The starting design is a nanobody that lies across a sheet of β-strands in its target, MORN repeat containing 2 from Gnathostomata. All structures and outcomes are computed, so each change in binding is a prediction rather than a measurement.

Target sequence: NQVAVCAELLFLSLQATELAAQGESQSSENLSSTPVSTPEVFKINFIFPNGDKYDGDCTRTSSGIFERNGIGIHTTPNGIVYTGSWKDDKMNGFGRLEHFSGAVYEGNFKDNMFHGLGTYTFPTGAKYTGNFNENRVEGEGQYTDIHGLEWCGNFHFTAAPGLRLKLHM

Starting nanobody sequence: QVQLQESGGGLVQAGGSLRLSCAASGNISSFIMVGWYRQAPGKEREFVAGILSSGTYYADSVKGRFTISRDNAKNTVYLQMNSLKPEDTAVYYCAAPLRSERRFYWGQGTQVTVSS

Modelled complex:
């Protein structure tokens, strides 16, 4: 009676963590000689050494380092795509993380991790909606299987003993 | 070009309500997501609320007080702001990426001022 919902969640959350780690990068534009009193948002199209691309908003720190800040799209060469909010070079706010397998997480992010309300869609089309705490499922959640049947219960990591079918009327 | 236009800002007493609107010149359903952001004087722009195909999402500071919704017939996204506090004072912006262009568009912003 446990649902094996979380193996794909763990995999995708590890991809999000790796995407963020690759985002720590050297700025390609560090030649400004004039003091900047407050960070201004710039639009940038940047290609990282590993082939990742970022198209979106960035700011320049007081030390001259560019950070992703605002809304942007980060794409890997193998087809992993994050579309959403960035704060201080980290996925933060809300967003959509797509994996080339068809797995998708949409929801809240905090410091590169799934955190808060989110919906994980499996490659099969099944869905889990619930709260995340640092990439881990916790608390009340809802699993929707490929036939559209909704199951609800409490989740903790990969375990959801005692799920109950939720009839929608 | 695609345009987003915010409206509905103004001056309100603490505890009051406002409803912000974000109207798009293009079909709003073509956006991957629509988000509301705010920027207080001297602070960085921060996420407030967002709407995706899977549902609605909120920053912790506004959860339970703000509600985002979408009216596709009017091509508009709304932010209902209840129980307003002085710390909610900011310029509010909507932003959306177009699916076909993978580009982000911002509105011009609308001022919200909450007096104590």
């Amino acid at each position: 009676n446990q649902v094996a919902v979380c193996a794909e969640l763990l995999f995708l959350s590890l991809q999000a963590t790796e995407l963020a780690a690759q985002g720590e990068s050297q700025s390609s534009e560090n030649l400004s000689s004039t003091p900047v009193s407050t960070p201004e948002v710039f639009k940038i199209n940047f290609i990282f050494p590993n082939g990742d691309k970022y198209d979106g908003d960035c700011t320049r720190t007081s030390s001259g380092i560019f950070e992703r800040n605002g809304i942007g799209i980060h794409t890997t060469p193998n087809g992993i795509v994050y579309t959403g909010s960035w704060k201080d070079d980290k996925m933060n706010g809300f967003g959509r993380l797509e994996h080339f397998s068809g797995a998708v997480y949409e929801g809240n992010f905090k410091d590169n991790m799934f955190h808060g309300l989110g919906t994980y869609t499996f490659p099969t089309g099944a869905k889990y909606t619930g709260n995340f705490n640092e990439n881990r499922v916790e608390g009340e959640g809802q699993y929707t299987d490929i036939h559209g049947l909704e199951w609800c219960g409490n989740f903790h990591f990969t375990a959801a003993p005692g799920l109950r079918l939720k009839l929608h009327m | 070009q695609v345009q987003l236009q915010e409206s509905g800002g103004g001056l309100v007493q603490a505890g009051g309500s406002l409803r912000l609107s974000c109207a798009a010149s293009g079909n709003i359903s073509s956006f991957i997501m629509v988000g509301w952001y705010r920027q207080a004087p001297g602070k960085e722009r921060e996420f407030v609320a967002g709407i995706l195909s899977s549902g609605t999402y909120y920053a912790d500071s506004v959860k339970g007080r703000f509600t985002i919704s979408r009216d596709n017939a009017k091509n508009t996204v709304y932010l209902q702001m209840n129980s307003l506090k002085p710390e909610d004072t900011a310029v509010y912006y909507c932003a959306a990426p177009l699916r076909s262009e993978r580009r982000f568009y911002w509105g011009q912003g609308t001022q919200v001022t909450v007096s104590s």

Numbering is sequential along each chain, not by an antibody scheme. The binder's CDR1 sets Met33 against target Thr83, Gly84, Phe94 and Gly95. CDR2 rests on target Phe94 and hydrogen-bonds to Glu106 and Asn108, while CDR3 covers target Ile71, Ile73 and Thr83. From the framework, Tyr37 and Trp106 meet target Ile71, and Phe47 meets target Phe94.

Mutations are always in the binder. Each round is built on and compared with the incumbent, the best design so far.

## Round 1: positions 57 and 95

With Tyr57 to Lys and Ala95 to Phe, computed binding goes down. Tyr57 in CDR2 lies along target Glu106, Gly107, Asn108 and Leu117 and hydrogen-bonds to the Glu106 backbone. Lysine gives this up and touches only target Phe94, while Phe95 finds no lasting contact. Binder Arg99 gains a salt bridge to target Glu98, but that apparently does not compensate.

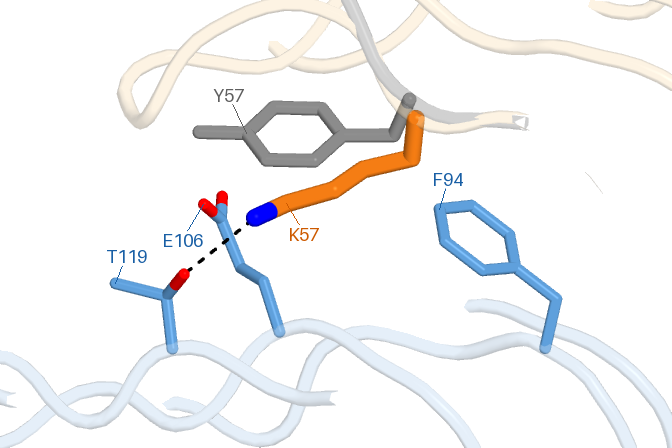
Tyr57 to Lys near target Phe94, Glu106 and Thr119, with the old binder overlaid on the new pose (old side chain gray, new orange, target blue). Only one of the repeated predictions is pictured each time, with dashes for its possible hydrogen bonds; the text counts only contacts that most of the models share.

## Round 2: positions 52 and 104

Leu52 to Tyr with Phe104 to Trp is far inferior by the score, and the nanobody can no longer be placed reliably. In the incumbent, Leu52 contacts target Phe94 and Glu106, and Phe104 covers target Ile71, Gly72, Ile73 and Thr83. Either larger side chain could crowd its site.

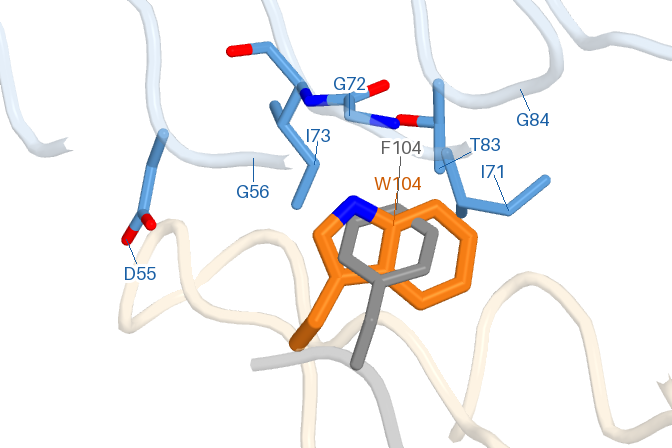
Phe104 to Trp beside target Ile71, Gly72, Ile73 and Thr83.

## Round 3: positions 50 and 51

Gly50 to Ser and Ile51 to Val make the design much less likely to bind, by the model. The pose becomes uncertain, although both original CDR2 residues only graze target Phe94. The contacts do not explain so large an effect.

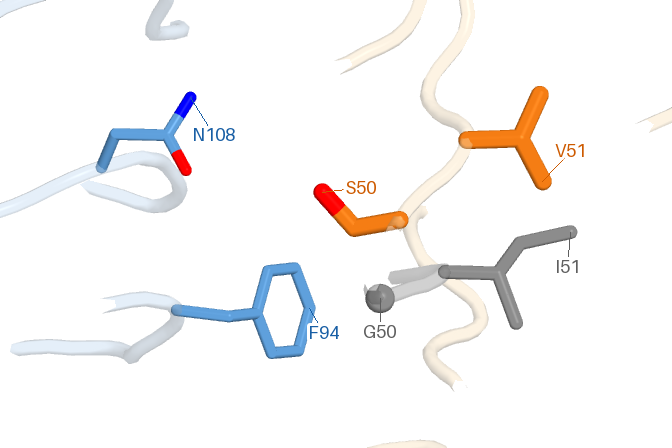
Gly50 to Ser and Ile51 to Val near target Phe94 and Asn108.

## Round 4: positions 54 and 58

After Ser54 to Lys and Tyr58 to His, the modelled interface deteriorates sharply and has no dependable geometry. Ser54 hydrogen-bonds to target Glu106 through both backbone and side chain, and Tyr58 makes a backbone hydrogen bond with target Asn108. Lysine complements glutamate in charge but may be too long for this close fit.

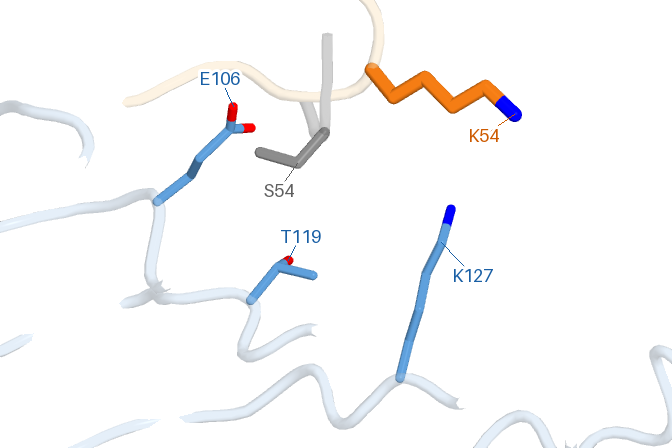
Ser54 to Lys, overlaid on the earlier pose, with target Glu106, Thr119 and Lys127.

## Round 5: positions 33 and 104

Met33 to Phe with Phe104 to Arg is computed to be favorable, and the variant becomes the incumbent. Phe33 keeps methionine's contacts with target Thr83, Gly84 and Phe94 and trades Gly95 for Ile71. A flat ring plausibly suits the space that a glycine leaves on a sheet.

Arg104 leaves target Ile73 and Thr83, forms salt bridges with Asp55 and Asp57, and hydrogen-bonds to the backbone of Gly56 and Ile71. These acidic partners seem to outweigh the like charge of nearby target Lys43. Binder Ile32 and Tyr57 also gain packing, and the credit cannot be divided between the mutations.

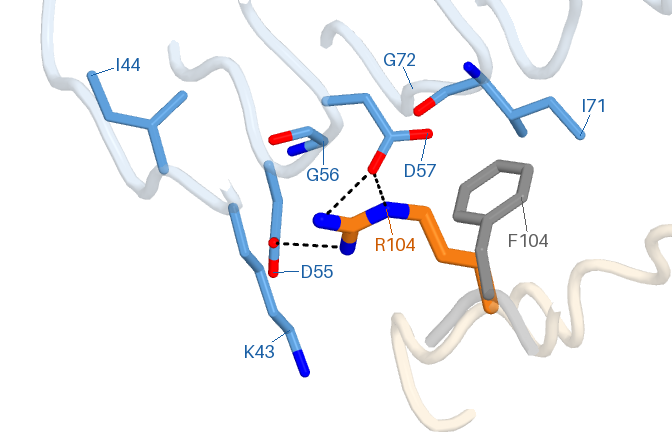
Phe104 to Arg among target Lys43, Asp55, Gly56, Asp57 and Ile71.

## Round 6: positions 99 and 102

Computed binding falls steeply with Arg99 to Asp and Arg102 to Met, and no trustworthy pose remains. In the incumbent's CDR3, Arg99 pairs with target Glu98, despite the neighboring target Arg96, and Arg102 hydrogen-bonds to target Thr75. Aspartate would be expected to repel Glu98, and methionine lacks arginine's hydrogen-bond donors.

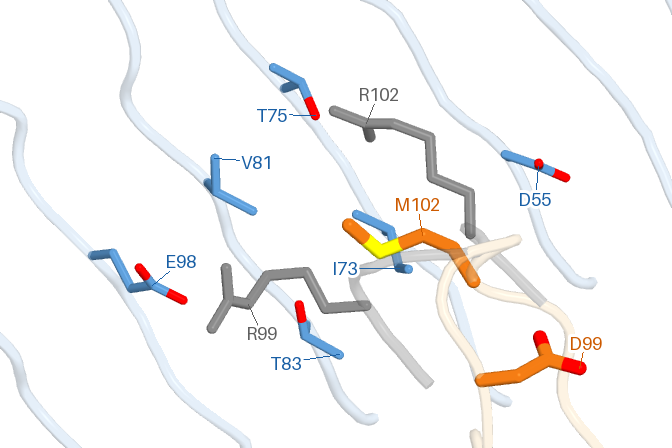
Arg99 to Asp and Arg102 to Met near target Asp55, Thr75 and Glu98.

## Round 7: positions 32 and 53

Ile32 to Leu with Ser53 to Asp is superior by the score, and both mutations are carried forward. Leu32 in CDR1 meets target Thr83 and Arg96 as isoleucine does. Asp53 loses serine's hydrogen bond to target Glu106 and brings a like charge near it. The contacts therefore do not account for the gain.

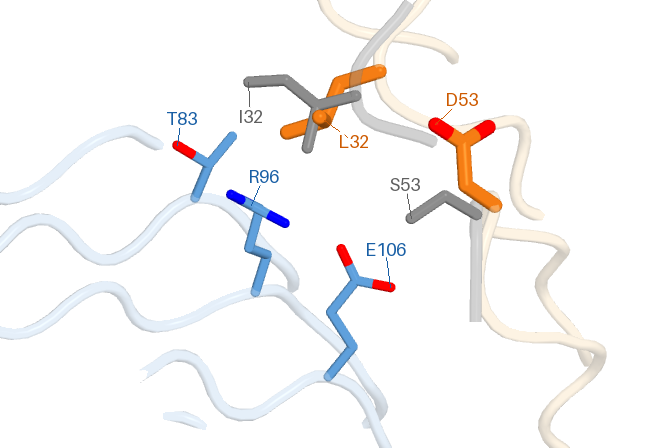
Ile32 to Leu and Ser53 to Asp with target Thr83, Arg96 and Glu106.

## Round 8: positions 32 and 50

Leu32 to Ile with Gly50 to Asp is computed to be strongly unfavorable, leaving the binder's placement unresolved. Isoleucine has already been accommodated against target Thr83 and Arg96, so suspicion falls on Asp50, which introduces bulk and charge next to target Phe94.

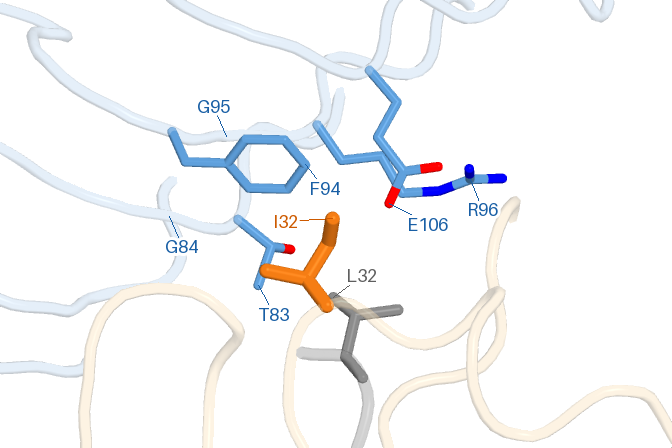
Leu32 to Ile near target Thr83 and Arg96.

## Round 9: positions 35 and 102

With Gly35 to Arg and Arg102 to Tyr, the design is far less likely to bind, by the model, and lacks a settled pose. Arg102 in this incumbent rests on target Ile73 and forms a salt bridge with Asp55, which tyrosine cannot make. Gly35 only brushes target Phe94, but there may be no room there for arginine.

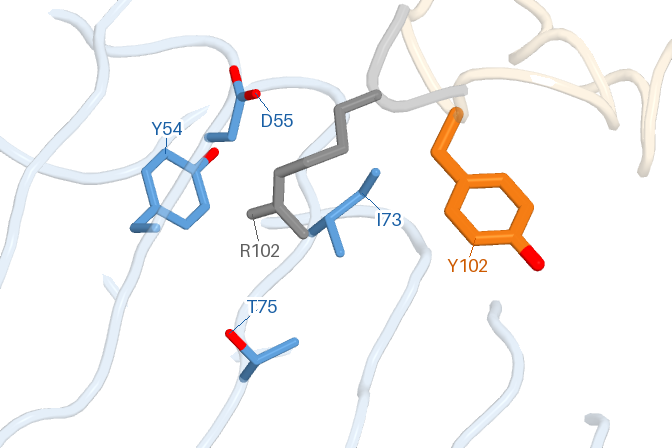
Arg102 to Tyr, overlaid on the earlier pose, with target Tyr54, Asp55, Ile73 and Thr75.

## Round 10: positions 34 and 57

The modelled interface deteriorates badly with Val34 to Arg and Tyr57 to Asn, and the docking becomes unreliable. Asparagine is probably too small to span target Phe94, Glu106, Gly107, Asn108 and Leu117 as tyrosine does. Val34 has little target contact, but this position usually faces a nanobody's core, where a charge would be disruptive.

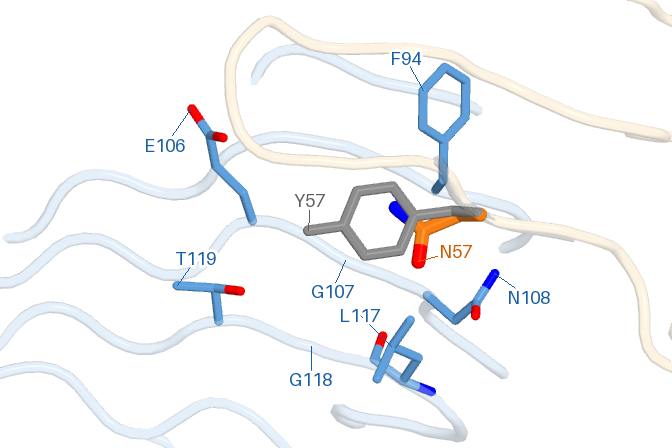
Tyr57 to Asn, overlaid on the earlier pose, with target Phe94, Glu106, Asn108 and Leu117.

## Round 11: positions 33 and 102

Phe33 to Pro with Arg102 to Lys ranks as far inferior by the score, with no credible pose. Proline removes the aromatic ring from target Ile71, Thr83, Gly84 and Phe94 and constrains the CDR1 backbone. Lysine retains the charge that pairs with target Asp55, so proline is the likelier cause.

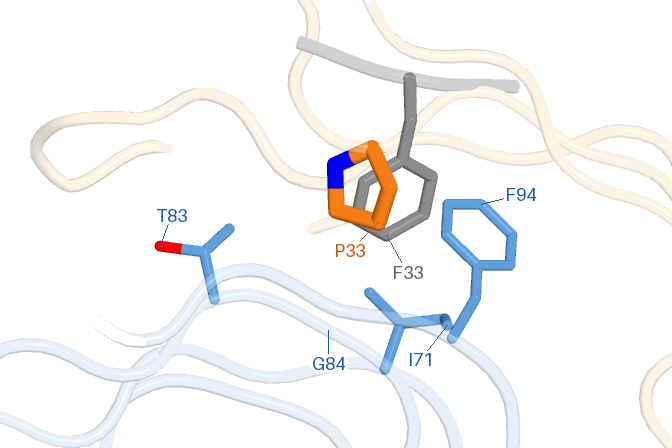
Phe33 to Pro against target Ile71, Thr83, Gly84 and Phe94.

## Round 12: positions 33 and 51

Phe33 to Tyr and Ile51 to Met send computed binding sharply down, and the complex becomes ill-defined. Tyrosine adds only a hydroxyl, which may find neither space nor a partner around target Gly84 and Phe94. Ile51 hardly meets the target, so any effect of methionine is probably indirect.

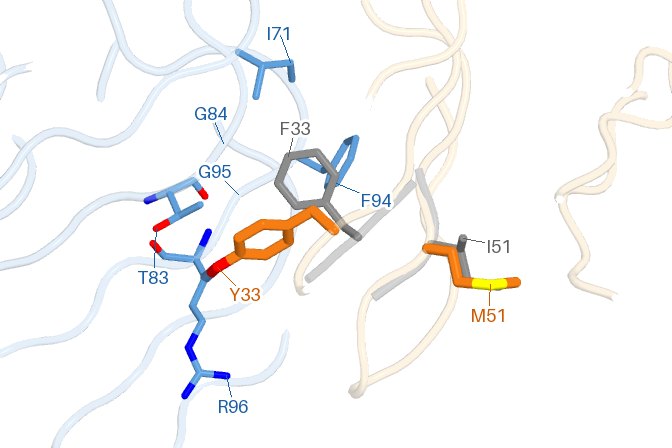
Phe33 to Tyr and Ile51 to Met near target Thr83, Gly84 and Phe94.

## Round 13: positions 50 and 57

Gly50 to Ala with Tyr57 to Leu is computed to be highly unfavorable, and the binder's position is left in doubt. Leucine is hydrophobic but lacks tyrosine's flat face and the hydroxyl that can bond to the target's Glu106 backbone. Alanine may also crowd the space beside target Phe94.

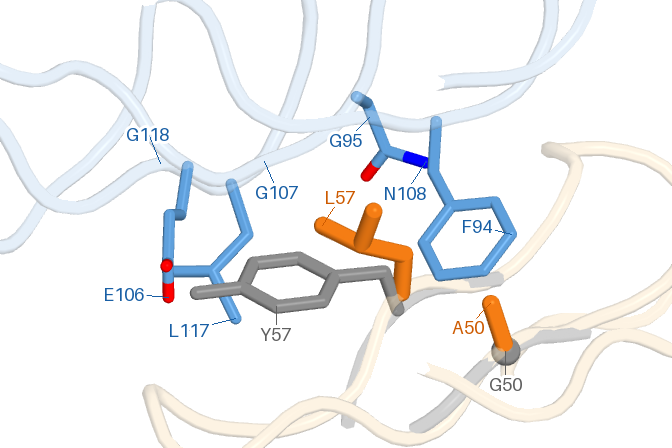
Gly50 to Ala and Tyr57 to Leu, overlaid on the earlier pose, with target Phe94, Glu106 and Leu117.

## Round 14: positions 57 and 97

Combining Tyr57 to Asn with Pro97 to Ser makes binding much less likely, by the model, and yields no convincing pose. Pro97 in CDR3 rests on target Thr83, a contact that serine may weaken. Asn57 recurs from round 10 with a different partner and the same outcome, which points toward the missing tyrosine.

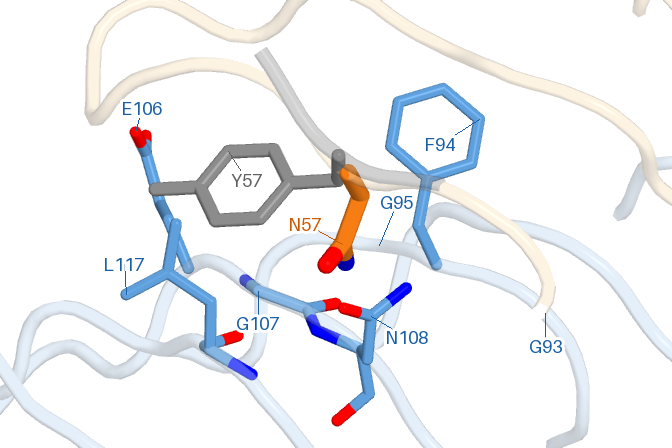
Tyr57 to Asn, overlaid on the earlier pose, with target Phe94, Glu106, Gly107 and Asn108.

## Round 15: positions 33 and 57

With Phe33 to Thr and Tyr57 to Pro, the modelled interface deteriorates severely and the pose cannot be trusted. Both aromatic rings that contact target Phe94 are removed, and the small replacements probably cannot cover the same surface.

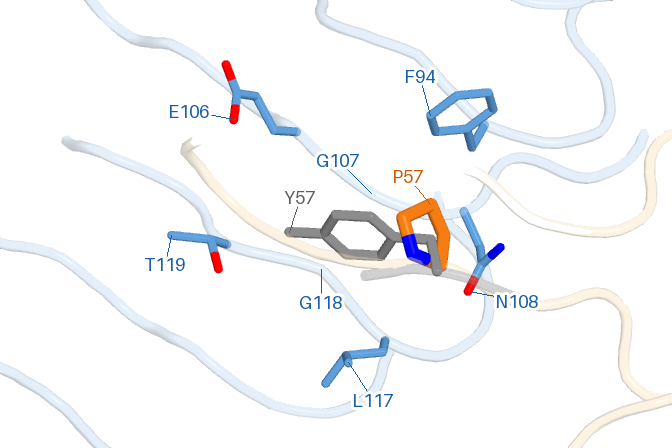
Tyr57 to Pro, overlaid on the earlier pose, with target Phe94, Glu106, Asn108 and Leu117.

## Round 16: positions 51 and 54

Ile51 to Val with Ser54 to His proves much inferior by the score, and placement is again uncertain. Histidine, like lysine, may be too bulky for serine's site between target Glu106 and Thr119. However, Val51 also features in round 3 and cannot be ruled out.

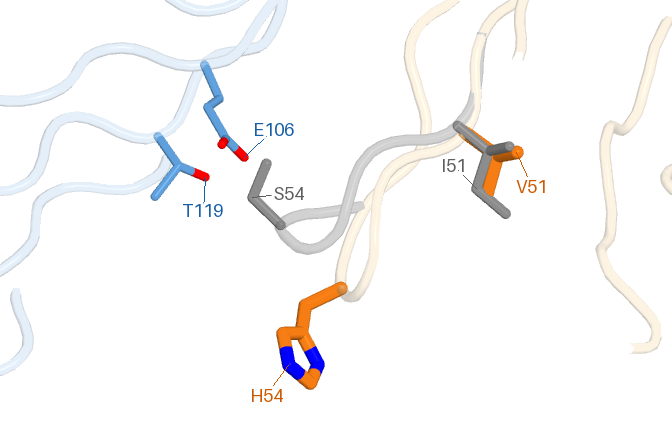
Ile51 to Val and Ser54 to His, overlaid on the earlier pose, with target Glu106 and Thr119.

## Round 17: positions 33 and 57

Computed binding drops heavily with Phe33 to Tyr and Tyr57 to Ala, and no well-defined complex emerges. Alanine would leave target Gly107, Asn108 and Leu117 largely uncovered, while Tyr33 again brings a hydroxyl to the site near target Gly84.

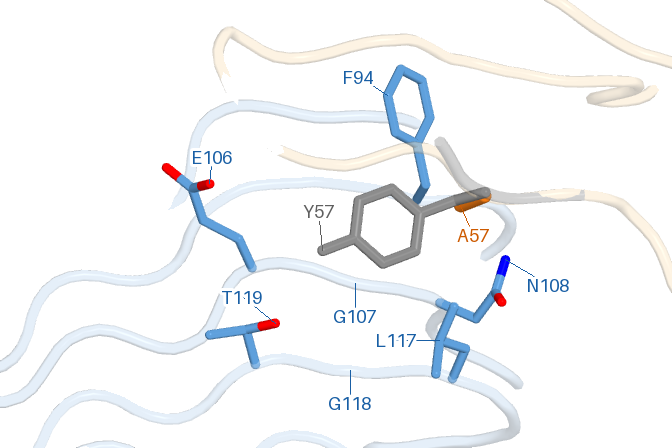
Tyr57 to Ala, overlaid on the earlier pose, with target Glu106, Gly107, Asn108 and Leu117.

## Round 18: positions 97 and 101

With Pro97 to Ser and Glu101 to Thr, the modelled interface improves, and the variant becomes the incumbent. Ser97 keeps only a faint contact with target Thr83, and Thr101 loses glutamate's marginal one with target Ile73. The gain seems indirect, perhaps through a reshaped CDR3: binder Arg102 leaves target Asp55 to lie against and hydrogen-bond with Thr83, and binder Leu52 reaches target Gly95. That Ser97 is tolerated here further implicates Asn57 in round 14.

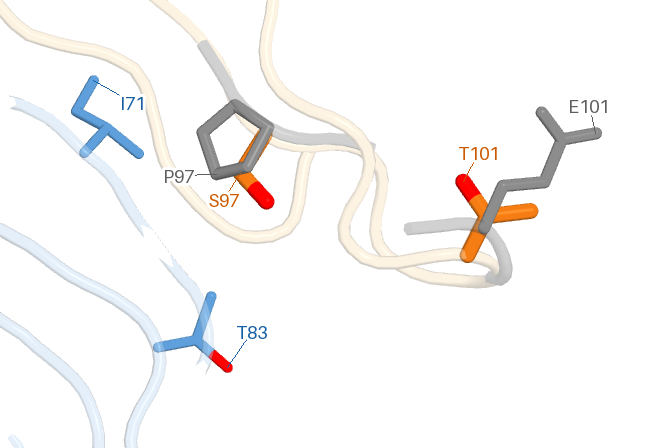
Pro97 to Ser and Glu101 to Thr near target Ile71 and Thr83.

## The resulting design

The round 18 variant is the best overall, with a confidently predicted interface and computed binding far above the start. It carries Ile32 to Leu, Met33 to Phe, Ser53 to Asp, Pro97 to Ser, Glu101 to Thr and Phe104 to Arg.

Final nanobody sequence: QVQLQESGGGLVQAGGSLRLSCAASGNISSFLFVGWYRQAPGKEREFVAGILDSGTYYADSVKGRFTISRDNAKNTVYLQMNSLKPEDTAVYYCAASLRSTRRRYWGQGTQVTVSS

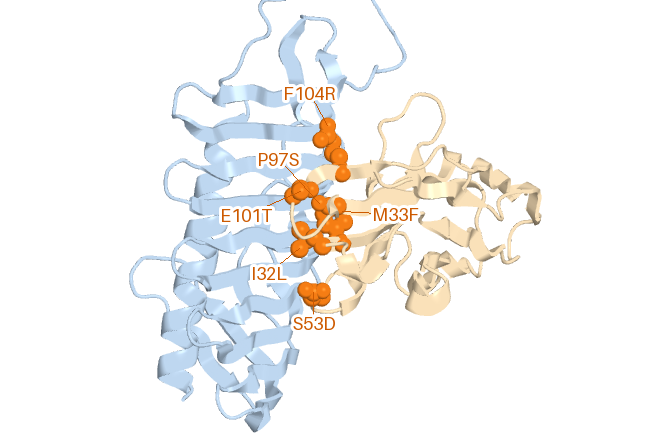
The whole final complex, with the target pale blue, the binder pale orange and side chains that differ from the start as orange spheres.

Because every mutation is tested in a pair, preferences at single positions are inferences. The predictions favor flat aromatic side chains on the glycine-rich sheet around target Phe94: phenylalanine at binder position 33, over Gly84, and tyrosine at 57, along Glu106 to Asn108 and Leu117. Binder Leu32 and Leu52 and the framework's Tyr37, Phe47 and Trp106 complete the packing.

At the polar edges, they favor a small hydrogen-bonding serine at 54 for target Glu106, arginine at 104 for target Asp55 and Asp57, and arginine at 102, which finally engages target Thr83 and Glu98. They argue against replacing Tyr57, putting proline, threonine or tyrosine at 33, enlarging Ser54, or removing CDR3's positive charges. Binder Val34, Gly35, Gly50 and Ile51 also seem best left alone, since every variant that alters them loses its predicted pose despite their slight contact with the target.